Side-chain swaps in a minibinder against a PNKP phosphatase domain

The target was a polynucleotide kinase PNKP phosphatase domain-containing protein.

Target sequence: MDIIFDIDGTLMDIEHRKKFVEQKPKDWNSFREMTSEDTPNLDVFAVAIALQKAGNRILIASGRNKSQRPITLKQLMGQGLVFQEIYLRSDNDYRPDYELKSGMLDQMLEAGYNPTLVFDDRTSVVDMWRSRGLRAVQVAPGDF

Starting binder sequence: DAYYIFEFRLKDGDRLRVEVVVDDDDDDDDDDDDEPLDIFIFIKDPKAGEVIAKVLNLDVKKDEDESFKETVARIVAKLFEELGIDPVEIKVIN

Structure prediction before any mutation:
């Protein structure tokens, strides 16, 4: 089956860089530049890898910008995760994550995928996945 | 890190997108040019939907005149020999 994984807060721990968008004024440039310092959530990666090795197709849906694709590929492949497709935010797309990822689901369906299970951490996005008929596993408390 | 995108056209009209991330996070205390490079290669076969993701740790020997671009070109050539790929056209995206 086709299974969706989120990155930030799901596969990767981003706590160290949240301060840049919790301050005023928000420092989005530093927030994105510090992506290289993210650490993997090895337990979530182990689940994704086990599912892939069991014959499922892994799809990545993330709010990260497309300009961050190289560091993102390095982080995912560096943990040994093989995935079928990765969906990222166009750098000029400022929609909230739930709206962005609902559009990514449309792209997956148009490409012939049929995802039914998703791992994500943000409550608003988890609610969106469920409203689209997917079984969402919320891997950590969402944004509070 | 260095990032390269290639698009290869095969004899049957299929296209391969090859993305290469070269991790040169090198601790230069000893000034050793023969340090292994971690190479992350992502290839998607659009015809079969098969994904080839490859992580290579290569002990790459450089001439003094060789750039990272030249090193990547040698690595891509080695990869094509391993995969039996014979492209008819190469397009550099970046």
């Amino acid at each position: 089956m086709d299974i969706i994984f989120d990155i930030d807060g799901t596969l990767m721990d981003i706590e160290h860089r949240k301060k840049f968008v919790e301050q005023k004024p928000k420092d989005w440039n530093s927030f994105r530049e510090m992506t290289s310092e993210d650490t993997p959530n090895l337990d979530v990666f182990a689940v994704a890898i086990a599912l892939q090795k069991a014959g499922n197709r892994i799809l990545i849906a993330s709010g990260r910008n497309k300009s961050q694709r190289p560091i993102t590929l390095k982080q995912l492949m560096g943990q040994g995760l093989v995935f079928q497709e990765i969906y990222l935010r166009s750098d000029n797309d400022y929609r909230p994550d739930y709206e962005l990822k609902s559009g990514m689901l449309d792209q997956m369906l148009e490409a012939g995928y049929n995802p039914t299970l998703v791992f994500d951490d943000r409550t608003s996005v988890v609610d969106m996945w469920r409203s689209r008929g997917l079984r969402a596993v919320q891997v950590a408390p969402g944004d509070f | 890190d260095a990032y390269y995108i290639f698009e290869f056209r095969l004899k049957d009209g299929d296209r391969l997108r090859v993305e290469v991330v070269v991790d040169d996070d090198d601790d230069d205390d000893d000034d050793d040019d023969d340090e292994p490079l971690d190479i992350f290669i992502f290839i998607k076969d659009p015809k079969a939907g098969e994904v080839i993701a490859k992580v290579l740790n290569l002990d790459v020997k450089k001439d003094e005149d060789e750039s990272f671009k030249e090193t990547v070109a040698r690595i891509v050539a080695k990869l094509f020999e391993e995969l039996g790929i014979d492209p008819v056209e190469i397009k550099v995206i970046n």

All structures and binding outcomes described here were predicted computationally, not measured.

The first design made the swap A53Q in the binder's fourth strand, where alanine only grazed the target's M77. Predicted affinity was far higher, and this design became the current lead. Glutamine lay against the target's M77, V82 and F83 and hydrogen-bonded to the backbone of L81 and F83. Its length and amide tip probably let it both cover nonpolar surface and satisfy exposed main-chain groups.

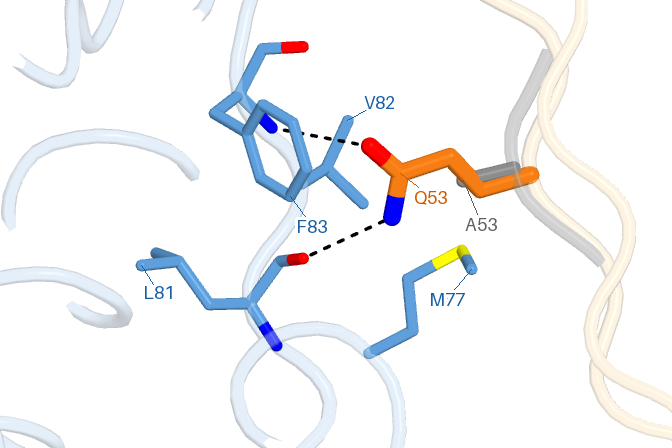
A53Q beside the target's M77, L81, V82 and F83, with the old side chain gray, the new one orange and target residues blue. Throughout, dashed lines are the polar contacts of just the one model drawn; only those that persist from model to model count as bonds in the text.

F42H, in the third strand, replaced a phenylalanine resting on the target's M77 and F83. Predicted affinity was essentially unchanged, and the swap was dropped. Histidine kept both contacts and hydrogen-bonded to the F83 backbone, but the binder's K44 lost its hydrogen bond to the target's Y113. Gains and losses may have cancelled.

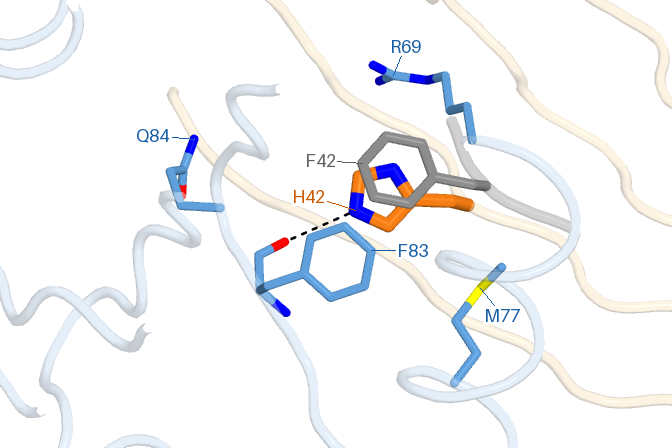
F42H with the target's R69, M77, F83 and Q84.

D1S/Y3L/E50V altered the binder's N-terminal D1, salt-bridged to the target's K74; its first-strand Y3, packed against the target's P70; and its fourth-strand E50, which had no consistent partner. The design underperformed the current lead by a wide margin in silico. Serine lost the salt bridge, leucine still met P70, and valine merely brushed the target's Q84. This design alone could not apportion the blame.

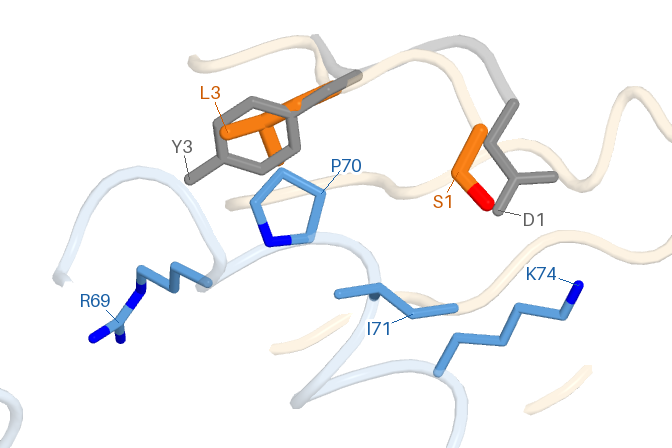
D1S and Y3L near the target's R69, P70, I71 and K74.

E19D/F42W/V55F spanned three strands. In the second, E19 paired with the target's R69 and touched L73; in the third, F42 covered M77 and F83; in the fourth, V55 leaned on M77. The calculation disfavored the combination. Aspartate and tryptophan kept their predecessors' partners, while F55 made no lasting contact. Lost packing on M77 was one possible cause, though no swap was isolated.

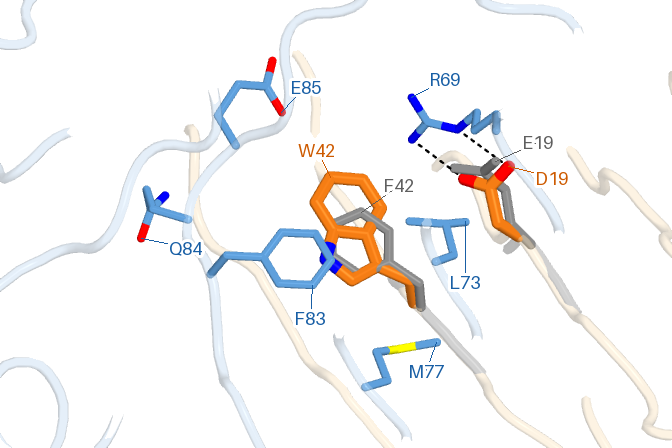
F42W and E19D among the target's R69, L73, M77, F83, Q84 and E85.

K44V changed a third-strand lysine that formed a salt bridge with the target's E85 and a hydrogen bond with its Y113. Predicted affinity was much lower. Valine made neither bond and scarcely reached E85, suggesting that this acidic edge of the site called for a long, positively charged partner.

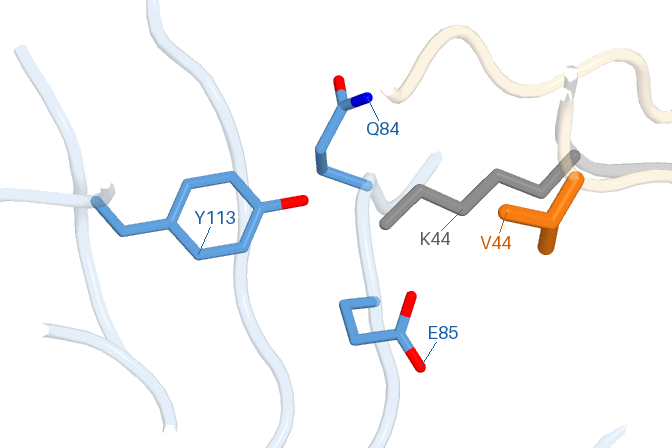
K44V with the target's Q84, E85 and Y113.

F80A removed a ring from the binder's helix, where it had no regular contact with the target. The design performed on a par with the current lead in silico and was not kept. Alanine made no contact either, so distance from the interface probably explained the tolerance.

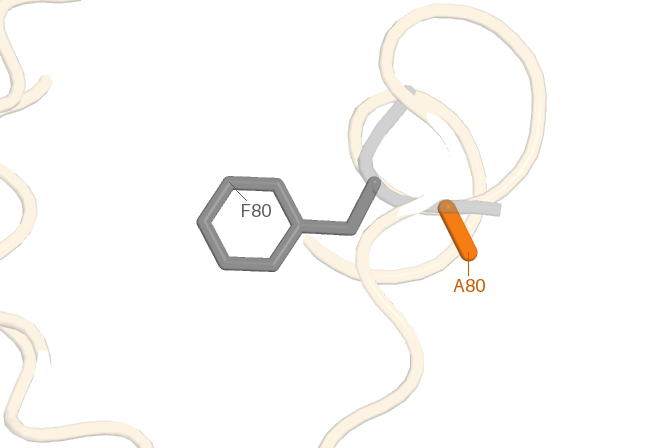
F80A, with no target residue near enough to be drawn.

Y3T put a small polar residue in place of the tyrosine lying on the target's P70. It was strongly disfavored by the calculation, which could not place the binder with confidence. Aromatic rings stack well on proline, and threonine presumably could not supply that broad face.

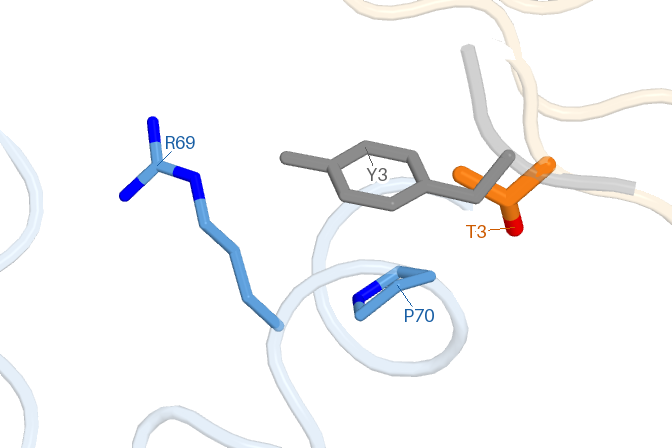
Y3T near the target's R69 and P70.

F42M exchanged the ring on the target's M77 and F83 for a flexible chain. Predicted affinity stayed about level, and the current lead stood. Methionine held both contacts and also reached the target's L73, while the binder's K44 again let go of Y113. Packing here apparently did not require a ring.

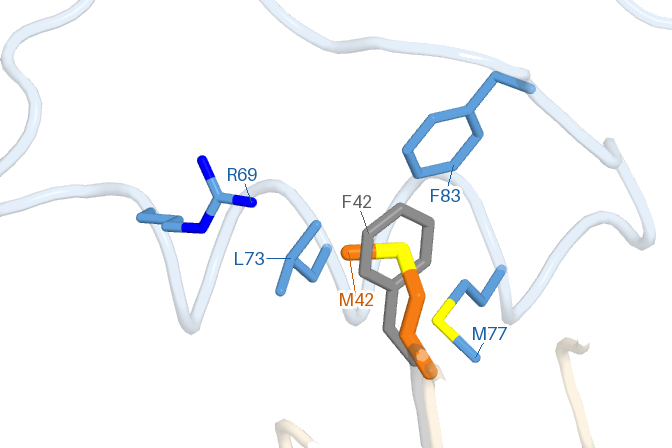
F42M with the target's R69, L73, M77 and F83.

D1E/D23N/F40A changed the binder residues around the target's K74. D1 and second-strand D23 were salt-bridged to it, and third-strand F40 lay across it and M77. Predicted affinity was far lower. E1 only skimmed the target's P70 and I71, N23 touched K74 without a charge to pair with it, and A40 retained just M77. Stripping the lysine of both charge partners and aromatic cover was a likely cause, with each swap's share unknown.

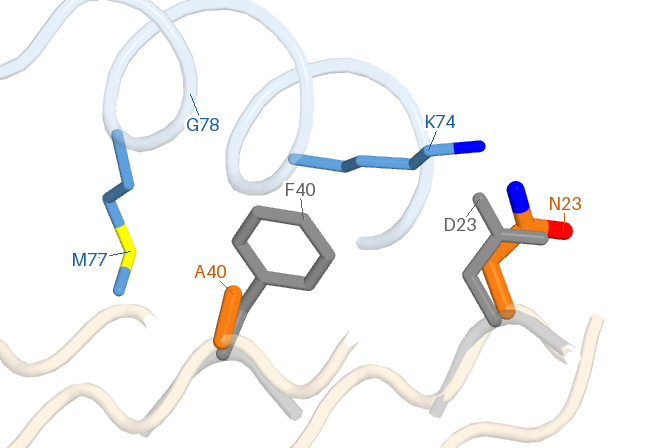
F40A and D23N facing the target's K74, M77 and G78.

E19R reversed the charge of the glutamate that paired with the target's R69 and touched L73. The design underperformed badly in silico, and no reliable binding arrangement emerged. Setting one arginine opposite another probably turned an attraction into a repulsion.

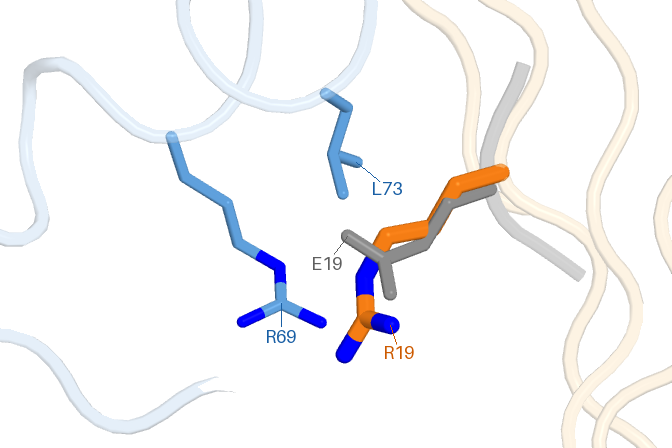
E19R, overlaid on the current lead's pose, near the target's R69 and L73.

Y3L, this time alone, replaced the ring on the target's P70 with a branched aliphatic chain. The calculation heavily disfavored it. Leucine still touched P70, and contact with the target's L73 passed from the binder's E19 to its V21. Nonpolar contact alone seemed insufficient, and this swap could have accounted for the loss in the earlier design that contained it.

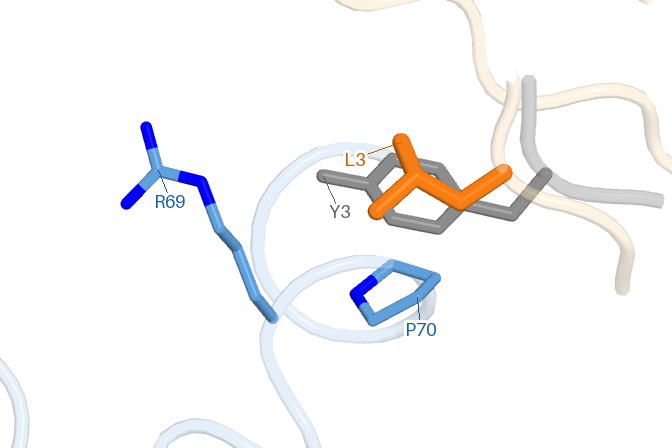
Y3L beside the target's R69 and P70.

E19D/F40G/Q53N shortened the binder's partner for the target's R69, its cover over K74 and M77, and its link to the L81 and F83 backbone. Predicted affinity was much lower, and the docking was too uncertain to read contacts from. Shorter chains may have fallen out of reach, and glycine may have loosened the strand, but the effects could not be separated.

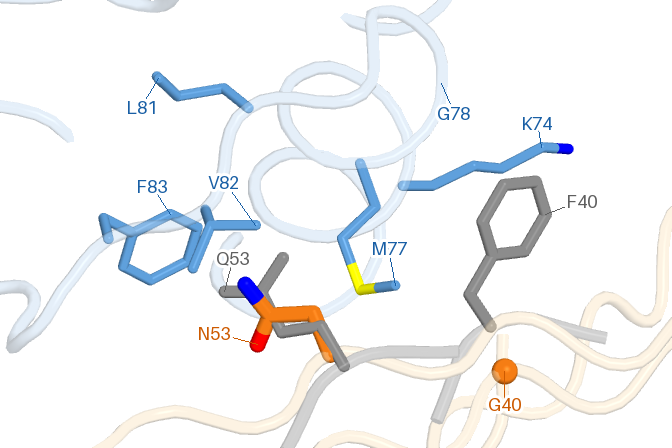
Q53N and F40G with the target's K74, M77, G78, L81, V82 and F83.

Y3I offered the target's P70 isoleucine, a residue well suited to strands, instead of tyrosine. It greatly underperformed the current lead in silico. Isoleucine still met P70, so the contacts did not explain the drop. Together with threonine and leucine, it suggested a need for tyrosine's flat ring or possibly its hydroxyl.

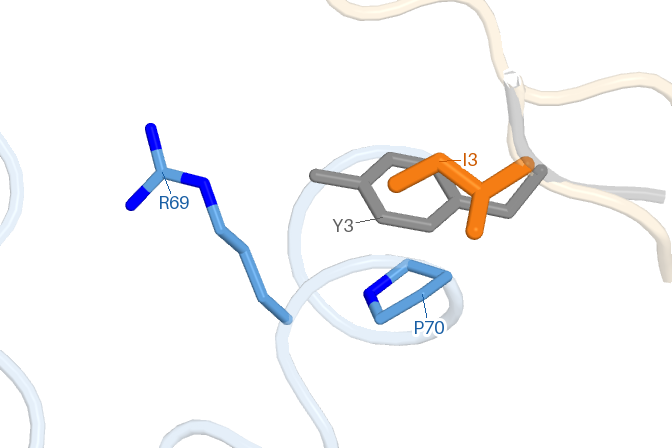
Y3I next to the target's R69 and P70.

F40Y added a hydroxyl to the ring lying over the target's K74 and M77. The calculation showed no real preference, and phenylalanine was retained. Tyrosine made the same contacts, implying that the ring did the work and the hydroxyl added little.

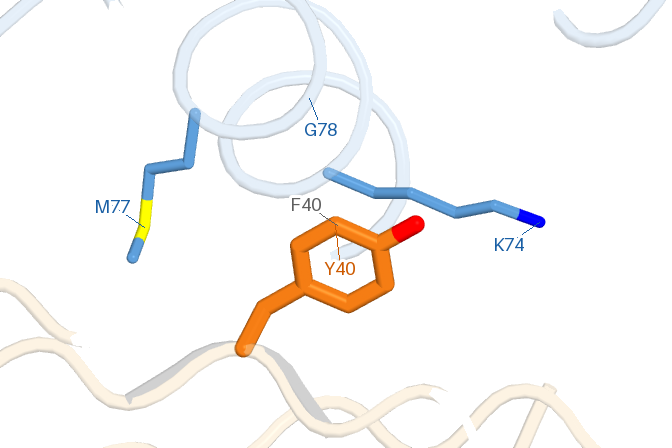
F40Y against the target's K74, M77 and G78.

F42R placed a long, charged chain where phenylalanine rested on the target's M77 and F83. Predicted affinity was higher, and the design became the current lead, carrying A53Q/F42R. Arginine kept both packing contacts and hydrogen-bonded to the backbone of F83 and Q84, while the binder's K44 traded the target's Y113 for the Q84 backbone. This backbone bonding, more extensive than histidine's, probably outweighed the nearby positive charge of the target's R69.

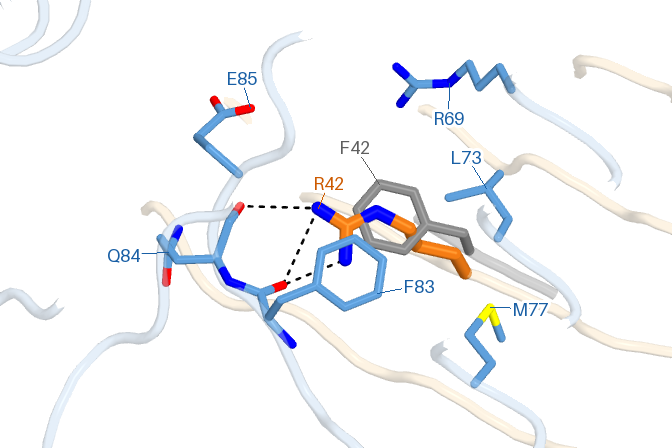
F42R among the target's R69, L73, M77, F83, Q84 and E85.

V21M/V51F/Q53V enlarged second-strand V21, on the target's P70 and L73, and fourth-strand V51, on its Q84, while replacing the glutamine bonded to its L81 and F83 backbone. The calculation strongly disfavored the design and gave no trustworthy complex. Valine could not have made glutamine's side-chain hydrogen bonds, and the larger residues may have crowded the interface. Either could have contributed.

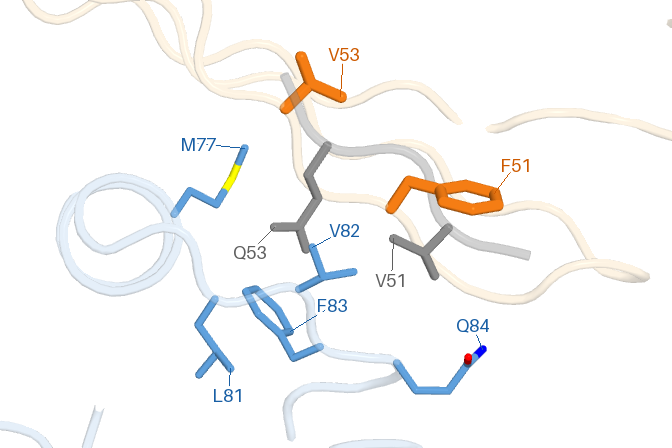
Q53V and V51F, overlaid on the current lead's pose, with the target's M77, L81, V82, F83 and Q84.

F40V substituted a compact side chain for the ring spanning the target's K74, M77 and G78. Predicted affinity was lower. Valine reached only M77. Since tyrosine had been tolerated, the position seemed to need enough breadth to lie across this stretch of target helix.

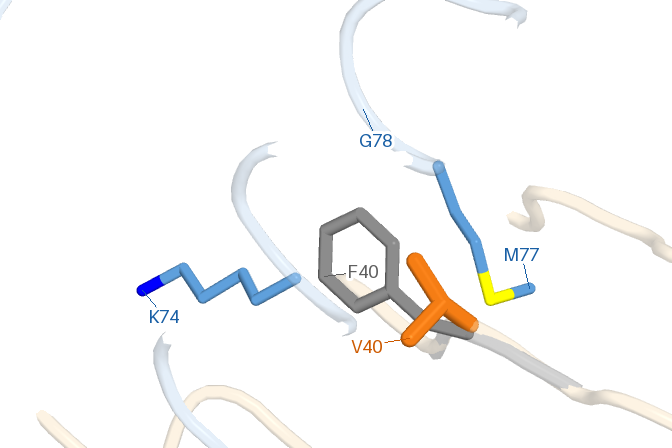
F40V with the target's K74, M77 and G78.

D1M/P46L/I93L replaced the aspartate salt-bridged to the target's K74, along with two binder loop residues that had no stable target contacts. The design outperformed the current lead in silico, and all three swaps were kept. Methionine gave up the salt bridge and settled on the target's P70 and I71, while neither leucine engaged the target. New nonpolar packing, with the binder's D23 still pairing with K74, was a plausible reason, but the leucines could have helped indirectly.

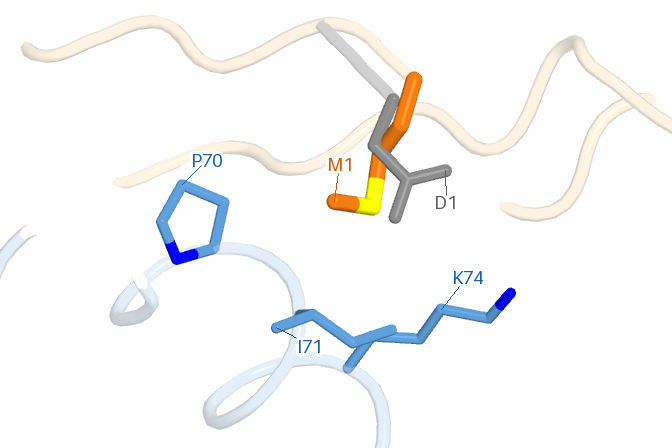
D1M near the target's P70, I71 and K74.

That design, D1M/F42R/P46L/A53Q/I93L, was the best overall, with a confidently modelled interface and far higher predicted affinity than the starting binder.

Final binder sequence: MAYYIFEFRLKDGDRLRVEVVVDDDDDDDDDDDDEPLDIFIRIKDLKAGEVIQKVLNLDVKKDEDESFKETVARIVAKLFEELGIDPVEIKVLN

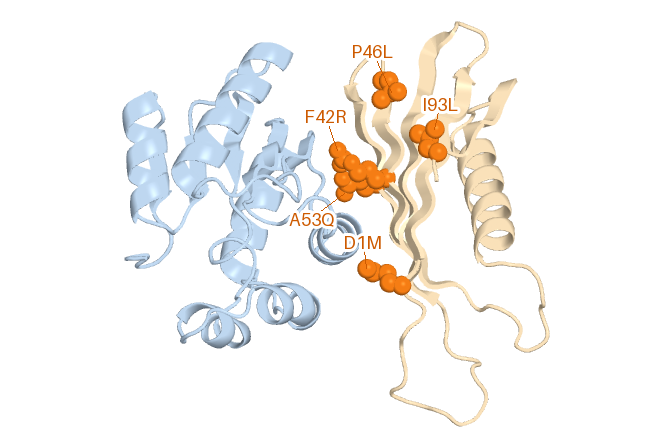
The final complex, with the target pale blue, the binder pale orange and side chains that differ from the start shown as orange spheres.

For this target, the predictions favored long polar side chains that both packed around its M77 and F83 and hydrogen-bonded to the nearby backbone: glutamine at binder position 53 and arginine at 42. They favored tyrosine at 3 against the target's P70, and phenylalanine or tyrosine at 40 across K74 and M77. Complementary charges completed the pattern, with the binder's E19 facing R69, its K44 facing E85 and, on less direct evidence, its D23 facing K74. Methionine at 1, over the target's P70 and I71, and valines at 21, 51 and 55 belonged to the best design, though none was tested alone. The calculation argued against losing the ring at 3 or 40, reversing the charge at 19, and trading the lysine at 44 for a short nonpolar residue.